Antibody variants against an archaeal Sm domain-containing protein

This site on an Sm domain-containing protein from unclassified Candidatus Bathyarchaeota poses a problem of mixed chemistry. Its helices present acidic side chains, while the neighboring strands set hydrophobic and aromatic groups among arginines, so an antibody has to cover nonpolar surface while accommodating charges of both signs.

Target sequence: MLRLAAVAGRRFFEELGQLINKTVQVEDSEGKVLEGVLLGYDANSMSICLGDVKGEKGTKVHRVFVYGSTIARISASERPFNLEGLAERLERVFPNMVRLYADAGIIVVMDKIRVNESGIVEGSGPAADRVRDIYERFISETA

Starting antibody Fv: VH: QVQLVQSGAEVKKPGSSVKVSCKASGGTFNLDPIHWVRQAPGQGLEWIGRIFLIIDDTNYNQKFKGRATITADKSTSTAYMELSSLRSEDTAVYYCARVVEKWPYSTAYWGQGTLVTVSS VL: QIQLTQSPSSLSASVGDRVTITCSASSSDIRIYWYQQKPGKAPKAWIYYTNKLQSGVPSRFSGSGSGTDYTLTISSLQPEDFATYYCQQLDERPSTFGGGTKVEIK

Predicted starting complex, target first:
Amino acid sequence: MLRLAAVAGRRFFEELGQLINKTVQVEDSEGKVLEGVLLGYDANSMSICLGDVKGEKGTKVHRVFVYGSTIARISASERPFNLEGLAERLERVFPNMVRLYADAGIIVVMDKIRVNESGIVEGSGPAADRVRDIYERFISETA
Amino acid sequence: QVQLVQSGAEVKKPGSSVKVSCKASGGTFNLDPIHWVRQAPGQGLEWIGRIFLIIDDTNYNQKFKGRATITADKSTSTAYMELSSLRSEDTAVYYCARVVEKWPYSTAYWGQGTLVTVSS
Amino acid sequence: QIQLTQSPSSLSASVGDRVTITCSASSSDIRIYWYQQKPGKAPKAWIYYTNKLQSGVPSRFSGSGSGTDYTLTISSLQPEDFATYYCQQLDERPSTFGGGTKVEIK
Repeated sequence: MLRLAAVAGRRFFEELGQLINKTVQVEDSEGKVLEGVLLGYDANSMSICLGDVKGEKGTKVHRVFVYGSTIARISASERPFNLEGLAERLERVFPNMVRLYADAGIIVVMDKIRVNESGIVEGSGPAADRVRDIYERFISETA
Repeated sequence: QVQLVQSGAEVKKPGSSVKVSCKASGGTFNLDPIHWVRQAPGQGLEWIGRIFLIIDDTNYNQKFKGRATITADKSTSTAYMELSSLRSEDTAVYYCARVVEKWPYSTAYWGQGTLVTVSS
Repeated sequence: QIQLTQSPSSLSASVGDRVTITCSASSSDIRIYWYQQKPGKAPKAWIYYTNKLQSGVPSRFSGSGSGTDYTLTISSLQPEDFATYYCQQLDERPSTFGGGTKVEIK
């Protein structure tokens, strides 16, 4: 319980960083919601910068800075899987054996082991077991 | 050495079909997606579709859906693109391209192109 | 599907000039590939993953961008850089190309 804030802080910024350049909804402490592209954040104050924000009267605001003390929550509809991050982890263990195909959402290791956001979808044996270990560690560190 | 050798130029009448071949060298044929791209005279590049054998997937630009058929023969390492119901607007150079993804690197090798002329 | 809009469609510049070509995407956070094409030849892979040069590409070329805006820059234009440059995305189906930018030497 007491260490939840420290754990949330470490993973919190990794999750928030993955939303950079994505459309988010920001609800303030009074229940008003802003929708815009997350351009950046200040980890110390938890203040954020939104781009292309829809104003209340249908106006479009180029930039909105929201002070962290006023933010109740930040929401995003899609959760893109970080295939590039996983590929980097796999490349360290399997140098020159990693292929990333973004449009198909897969990584191929050793020309035979296929991995997607759900885990290993093709491949078996010791190399596949090692890929599975890397995937599971990656998921736990980013979930 | 990665090479893509395409079939020769063709002259076709409107309403007919053309099938362009693309022979790839290398033992990774089924791992690398093969893309088809065309370029009308003096115009830009237009993506037709791709075949990706490892996941058994073929995807097309909606503009060509119903007219384009992309296939491959693993035993000869050859990909094919067939375009039916040809029109004069289909006159173009047709390219195949092999996209090689080798994290953190990516590249593409292009065939020499196949001129298809559609004339009435 | 993701639309890529290149600007300008053509330009004329002198040897030694700094040239910038833009590629604007209808969706954010994609990776952009750049190709160089000379008249009568197939395109050549030039820049991959937005900012990484293919082997053999001169260091005067660079790529950058994020969100929806991407650029290819030539720091000091050379005569051999006369070509048409295309951006492409391979992240979403269907794959799409920009309309191309023709670079002409004055």

The structures and binding outcomes here are all predictions, with no experimental measurements behind them. HC and LC mark the antibody's heavy and light chains, each numbered sequentially.

At the start, HC Trp103 of CDR-H3 lies between a target helix and strand. HC Pro33 and HC Phe52 rest against target Tyr101, and salt bridges join HC Asp32 to target Arg99, HC Arg50 to target Asp103, and LC Arg31 to target Glu84.

The first design has lysine in place of LC Arg93, a CDR-L3 residue that hydrogen bonds to the backbone of target Asp103. Predicted binding is essentially unchanged, and the arginine stays. Lysine lies against Asp103 without that bond, which suggests that either long, positive side chain can serve here.

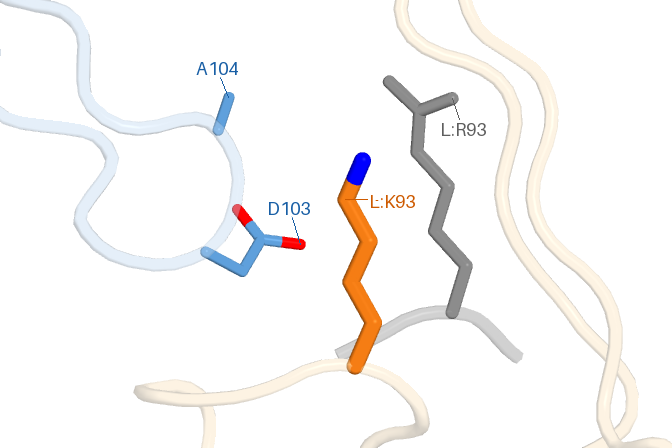
Lysine (orange) in place of LC Arg93 (gray), with target Asp103 and Ala104 in blue. Dashes in these pictures mark polar contacts in a single prediction; the text goes by what most predictions agree on, which may be fewer bonds.

Next comes glutamine in place of HC Glu101 in CDR-H3, where the glutamate makes a backbone hydrogen bond with target Arg99 and touches target Tyr101. This is a better predicted binder and becomes the best design so far. Glutamine keeps the Tyr101 contact and pairs its backbone with that of target Leu100. Removing the charge may let the loop settle more comfortably along the strand.

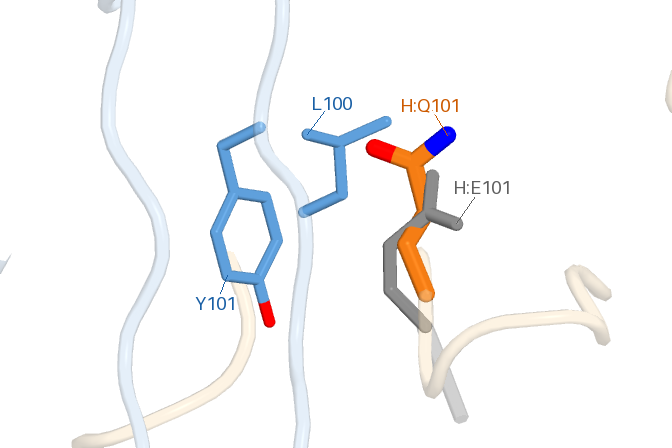
Glutamine in place of HC Glu101, with target Leu100 and Tyr101.

One residue earlier, lysine goes in place of HC Val100, which only grazes target Arg99. The modelled interface deteriorates, so valine is retained. Lysine makes just as little contact, although HC Lys102 gains a contact with target Asn96. The cost may come from adding positive charge near an arginine, or from losing a branched side chain that shapes the loop.

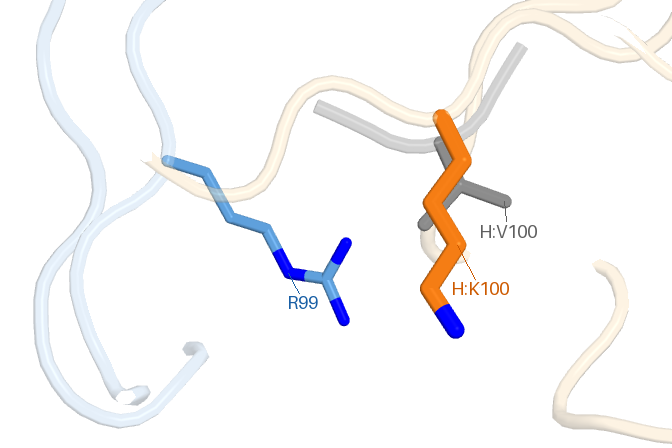
Lysine in place of HC Val100, near target Arg99.

In CDR-H2, threonine is tried in place of HC Arg50, the salt-bridge partner of target Asp103. Predicted binding is reduced and the mutation is dropped. The variant cannot be placed reliably on the target, but a short, neutral side chain would presumably lack both the reach and the charge to pair with the aspartate.

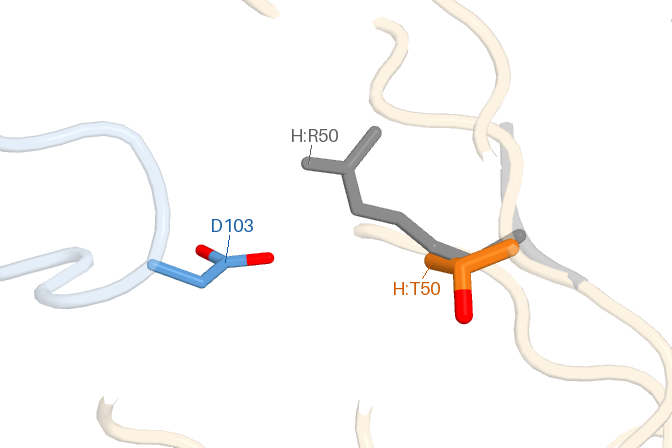
Threonine in place of HC Arg50, overlaid on the earlier design's pose with target Asp103.

Another design puts aspartate in place of HC Ile55, a CDR-H2 residue that leans on target Arg114 in the best design so far. It is a far poorer predicted binder, and isoleucine stays. No dependable bound arrangement emerges. An acid beside arginine might look attractive, but the isoleucine probably supplies nonpolar cover in a spot where a carboxylate would be costly to strip of water.

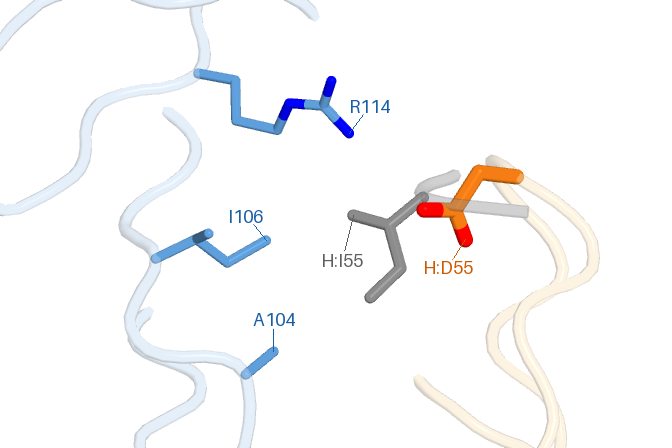
Aspartate in place of HC Ile55, overlaid on the earlier design's pose with target Ala104, Ile106 and Arg114.

In CDR-H1, isoleucine goes in place of HC Pro33, which rests against target Tyr101. The mutation is computed to be strongly unfavorable and is set aside. The resulting complex is too uncertain to read contacts from. Proline's compact ring restricts the backbone, so isoleucine may disturb both the loop's shape and its fit against the tyrosine.

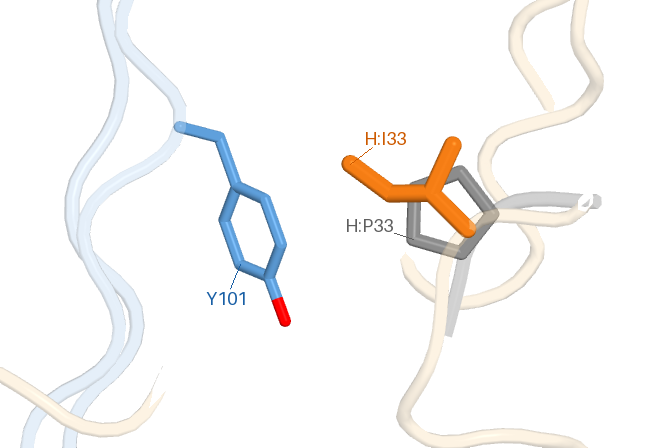
Isoleucine in place of HC Pro33, with target Tyr101.

Back in CDR-L3, a design has phenylalanine in place of LC Leu90, which just brushes target Ala102 and Asp103. Predicted binding is reduced, and leucine is kept. The ring makes only marginal contact with Asp103, while HC Lys102 loses a hydrogen bond to the backbone of target Asn96 and LC Arg31 loses its packing against target Glu84. These scattered losses suggest that the extra bulk shifts neighboring loops.

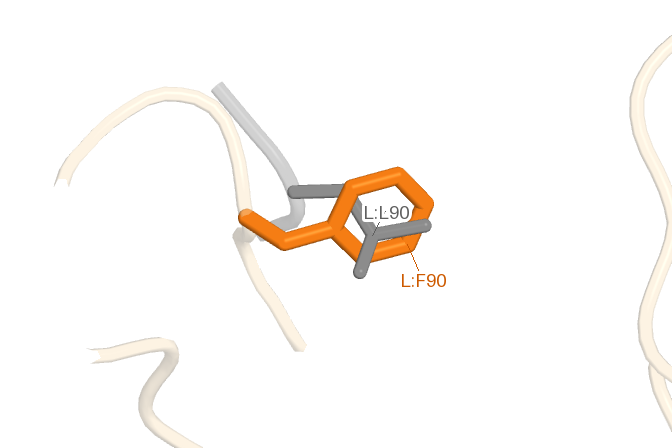
Phenylalanine in place of LC Leu90, with no target residue near enough to show.

Beside it, tyrosine is tried in place of LC Asp91, whose backbone hydrogen bonds to that of target Asp103. The modelled interface improves, and the tyrosine is carried forward with HC Gln101. The backbone bond persists and HC Lys102 gains contact with target Asn96, though packing is lost between HC Ile55 and target Arg114 and between LC Arg31 and target Glu84. These contacts do not clearly explain the gain; one plausible cause is the removal of a negative charge facing an acidic surface.

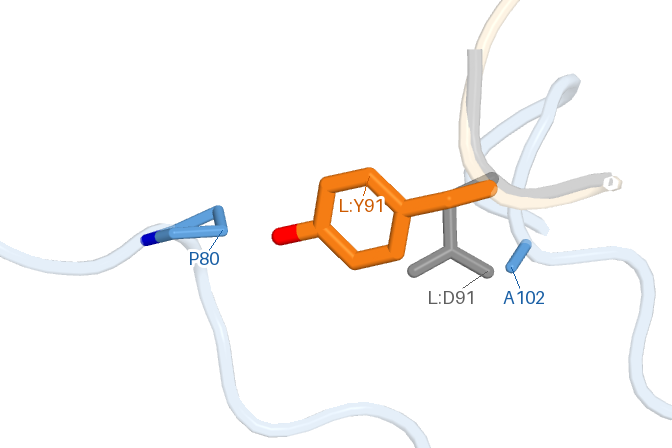
Tyrosine in place of LC Asp91, with target Pro80 and Ala102.

The next design has glutamate in place of HC Trp103. The tryptophan spans target Glu84, Ala87, Glu88 and Glu91 on the helix and Val98 and Leu100 on the strand, and shares a backbone hydrogen bond with Val98. Predicted binding is sharply reduced, so the mutation is discarded. There is no trustworthy pose, but exchanging a broad ring for an acid probably both empties this groove and repels the glutamates along it.

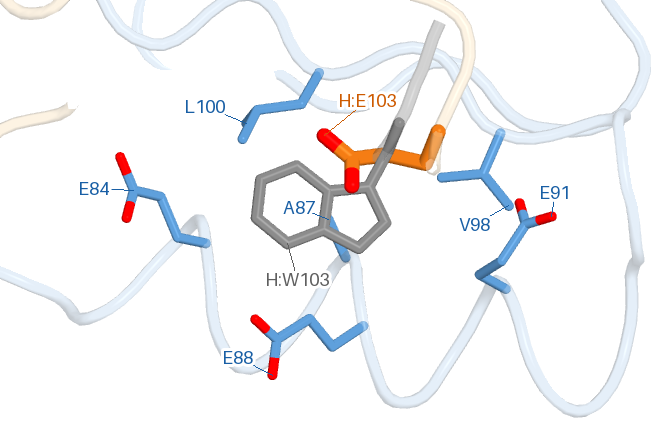
Glutamate in place of HC Trp103, with target Glu84, Ala87, Glu88, Glu91, Val98 and Leu100.

Leucine then goes in place of the same HC Trp103, between the same helix and strand. This is a poorer predicted binder than the best design so far, which keeps its tryptophan. Leucine holds the backbone bond to target Val98 and touches target Ala87, Glu88 and Glu91, but no longer packs against Glu84, Val98 or Leu100. Nonpolar character seems to help, with the size of the indole needed to bridge the groove.

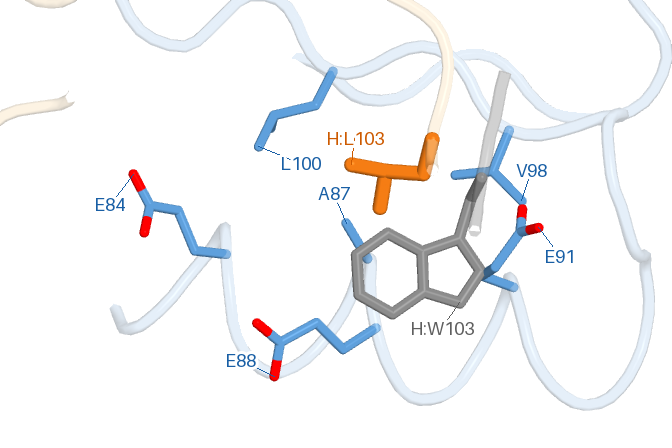
Leucine in place of HC Trp103, with target Glu84, Ala87, Glu88, Glu91, Val98 and Leu100.

In CDR-L1, glycine is tried in place of LC Arg31, which forms the salt bridge to target Glu84. The change is computed to be unfavorable and is not kept. Glycine has no persistent contact with the target, and although HC Ile55 regains target Arg114, that apparently does not repay the lost charge pair.

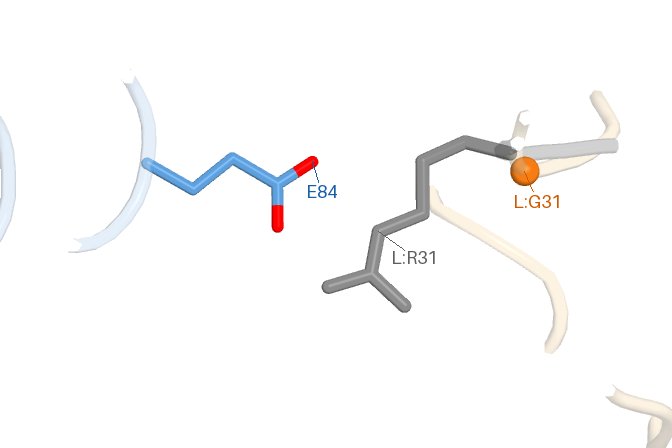
Glycine in place of LC Arg31, with target Glu84.

Another design puts tyrosine in place of LC Arg31, again replacing the partner of target Glu84. The modelled interface deteriorates markedly, and arginine remains. Tyrosine lies against the glutamate but cannot balance its charge. Covering the carboxylate with a neutral ring may be costlier than leaving it exposed, which would explain the milder effect of glycine.

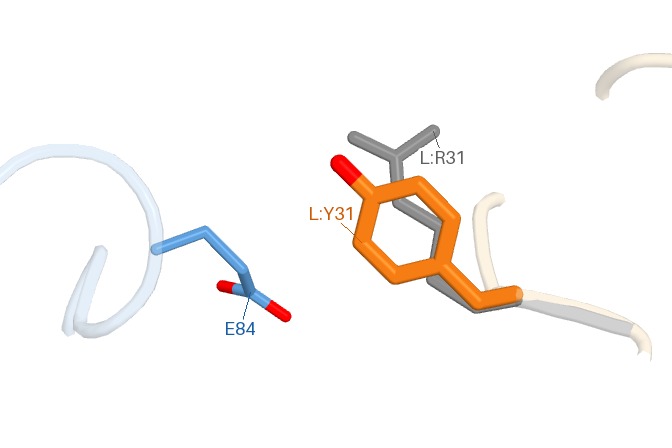
Tyrosine in place of LC Arg31, with target Glu84.

Two mutations now come together, valine in place of HC Leu31 and leucine in place of HC Phe52. The original leucine, in CDR-H1, touches target Asp111 and makes a backbone hydrogen bond to target Tyr101, against which the CDR-H2 phenylalanine also rests. Predicted binding is greatly improved, making this the best design so far. Valine keeps the hydrogen bond and meets target Arg99, while the new leucine maintains contact with Tyr101. HC Ile54 trades target Val108 for Tyr101 and Asp111, and HC Ile55 picks up target Arg114. Smaller side chains may let both loops close more snugly around the tyrosine, but neither mutation can be credited alone.

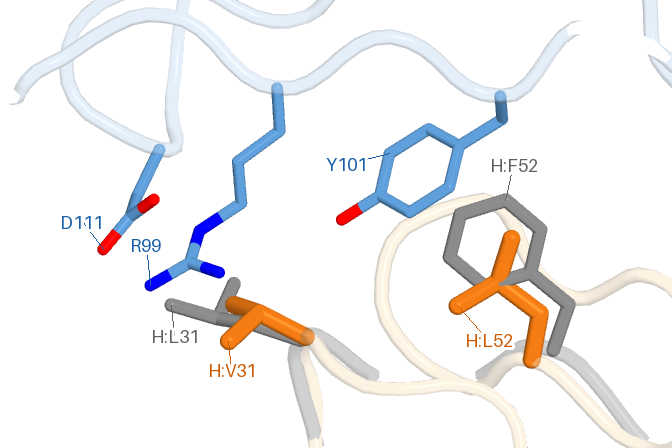
Valine in place of HC Leu31 and leucine in place of HC Phe52, with target Arg99, Tyr101 and Asp111.

On that background, methionine goes in place of LC Leu90, still only skimming target Ala102 and Asp103. Predicted binding is about the same, so leucine stays. Methionine makes the same faint contacts, and its flexible chain probably fits where the rigid phenylalanine ring does not.

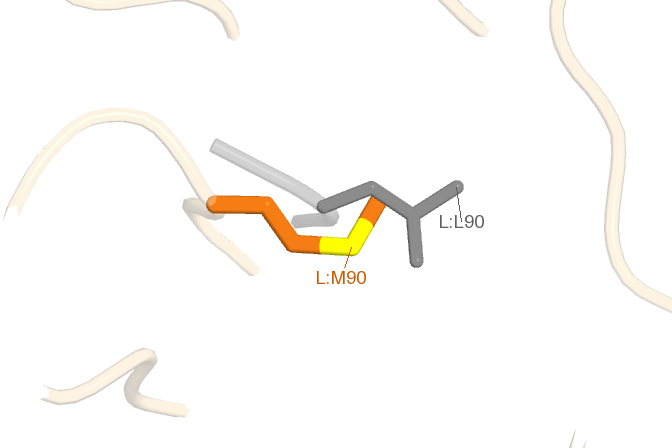
Methionine in place of LC Leu90, with no target residue near enough to show.

A further design combines aspartate in place of HC Gln101 with lysine in place of LC Tyr91. The glutamine pairs backbones with target Leu100, and the tyrosine by now hydrogen bonds to target Glu84 and lies against both it and target Ala102. The pair is computed to be unfavorable, and neither is adopted. Aspartate scarcely reaches target Val98, Arg99 and Leu100, lysine only brushes target Ala102 and Asp103, and HC Lys102 loses its packing against Arg99. Both positions give up contacts, so the loss cannot be assigned to either one.

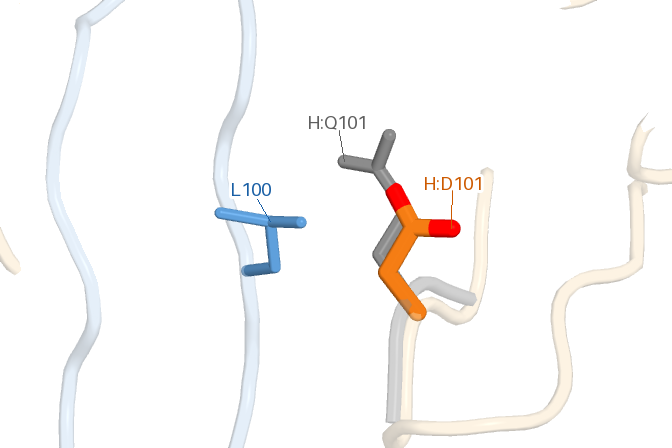
Aspartate in place of HC Gln101, with target Leu100.

The best design overall carries HC Val31, HC Leu52, HC Gln101 and LC Tyr91. It is a far better predicted binder than the start, with a confidently modelled interface that also includes a salt bridge from LC Asp29 to target Lys22.

Its sequence: VH: QVQLVQSGAEVKKPGSSVKVSCKASGGTFNVDPIHWVRQAPGQGLEWIGRILLIIDDTNYNQKFKGRATITADKSTSTAYMELSSLRSEDTAVYYCARVVQKWPYSTAYWGQGTLVTVSS VL: QIQLTQSPSSLSASVGDRVTITCSASSSDIRIYWYQQKPGKAPKAWIYYTNKLQSGVPSRFSGSGSGTDYTLTISSLQPEDFATYYCQQLYERPSTFGGGTKVEIK

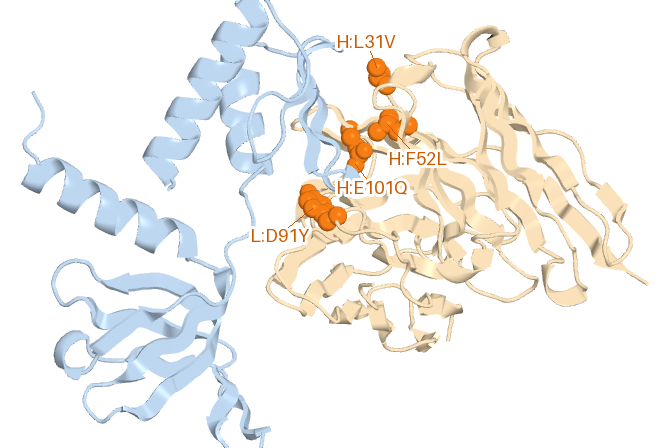
The whole final complex, with the target pale blue, the antibody pale orange and the side chains that differ from the start as orange spheres.

For this target, the predictions favor a large aromatic side chain, HC Trp103, bridging helix and strand, with the CDR-H3 backbone bonded to target Val98 and Leu100. They favor arginines at HC 50 and LC 31, opposite target Asp103 and Glu84. Around target Tyr101 and toward Arg114, the preferred surface is nonpolar and modest in bulk, made of HC Val31, Pro33, Leu52, Ile54 and Ile55. Neutral glutamine at HC 101 and tyrosine at LC 91 fare better than the starting acids, while LC 93 tolerates lysine and LC 90 methionine.

The same predictions argue against acids at HC 55 or HC 103, a smaller side chain at HC 103, and neutral replacements for either salt-bridging arginine. They also disfavor isoleucine at HC 33, and warn that even positions at the edge of contact can be sensitive, as with lysine at HC 100 and phenylalanine at LC 90.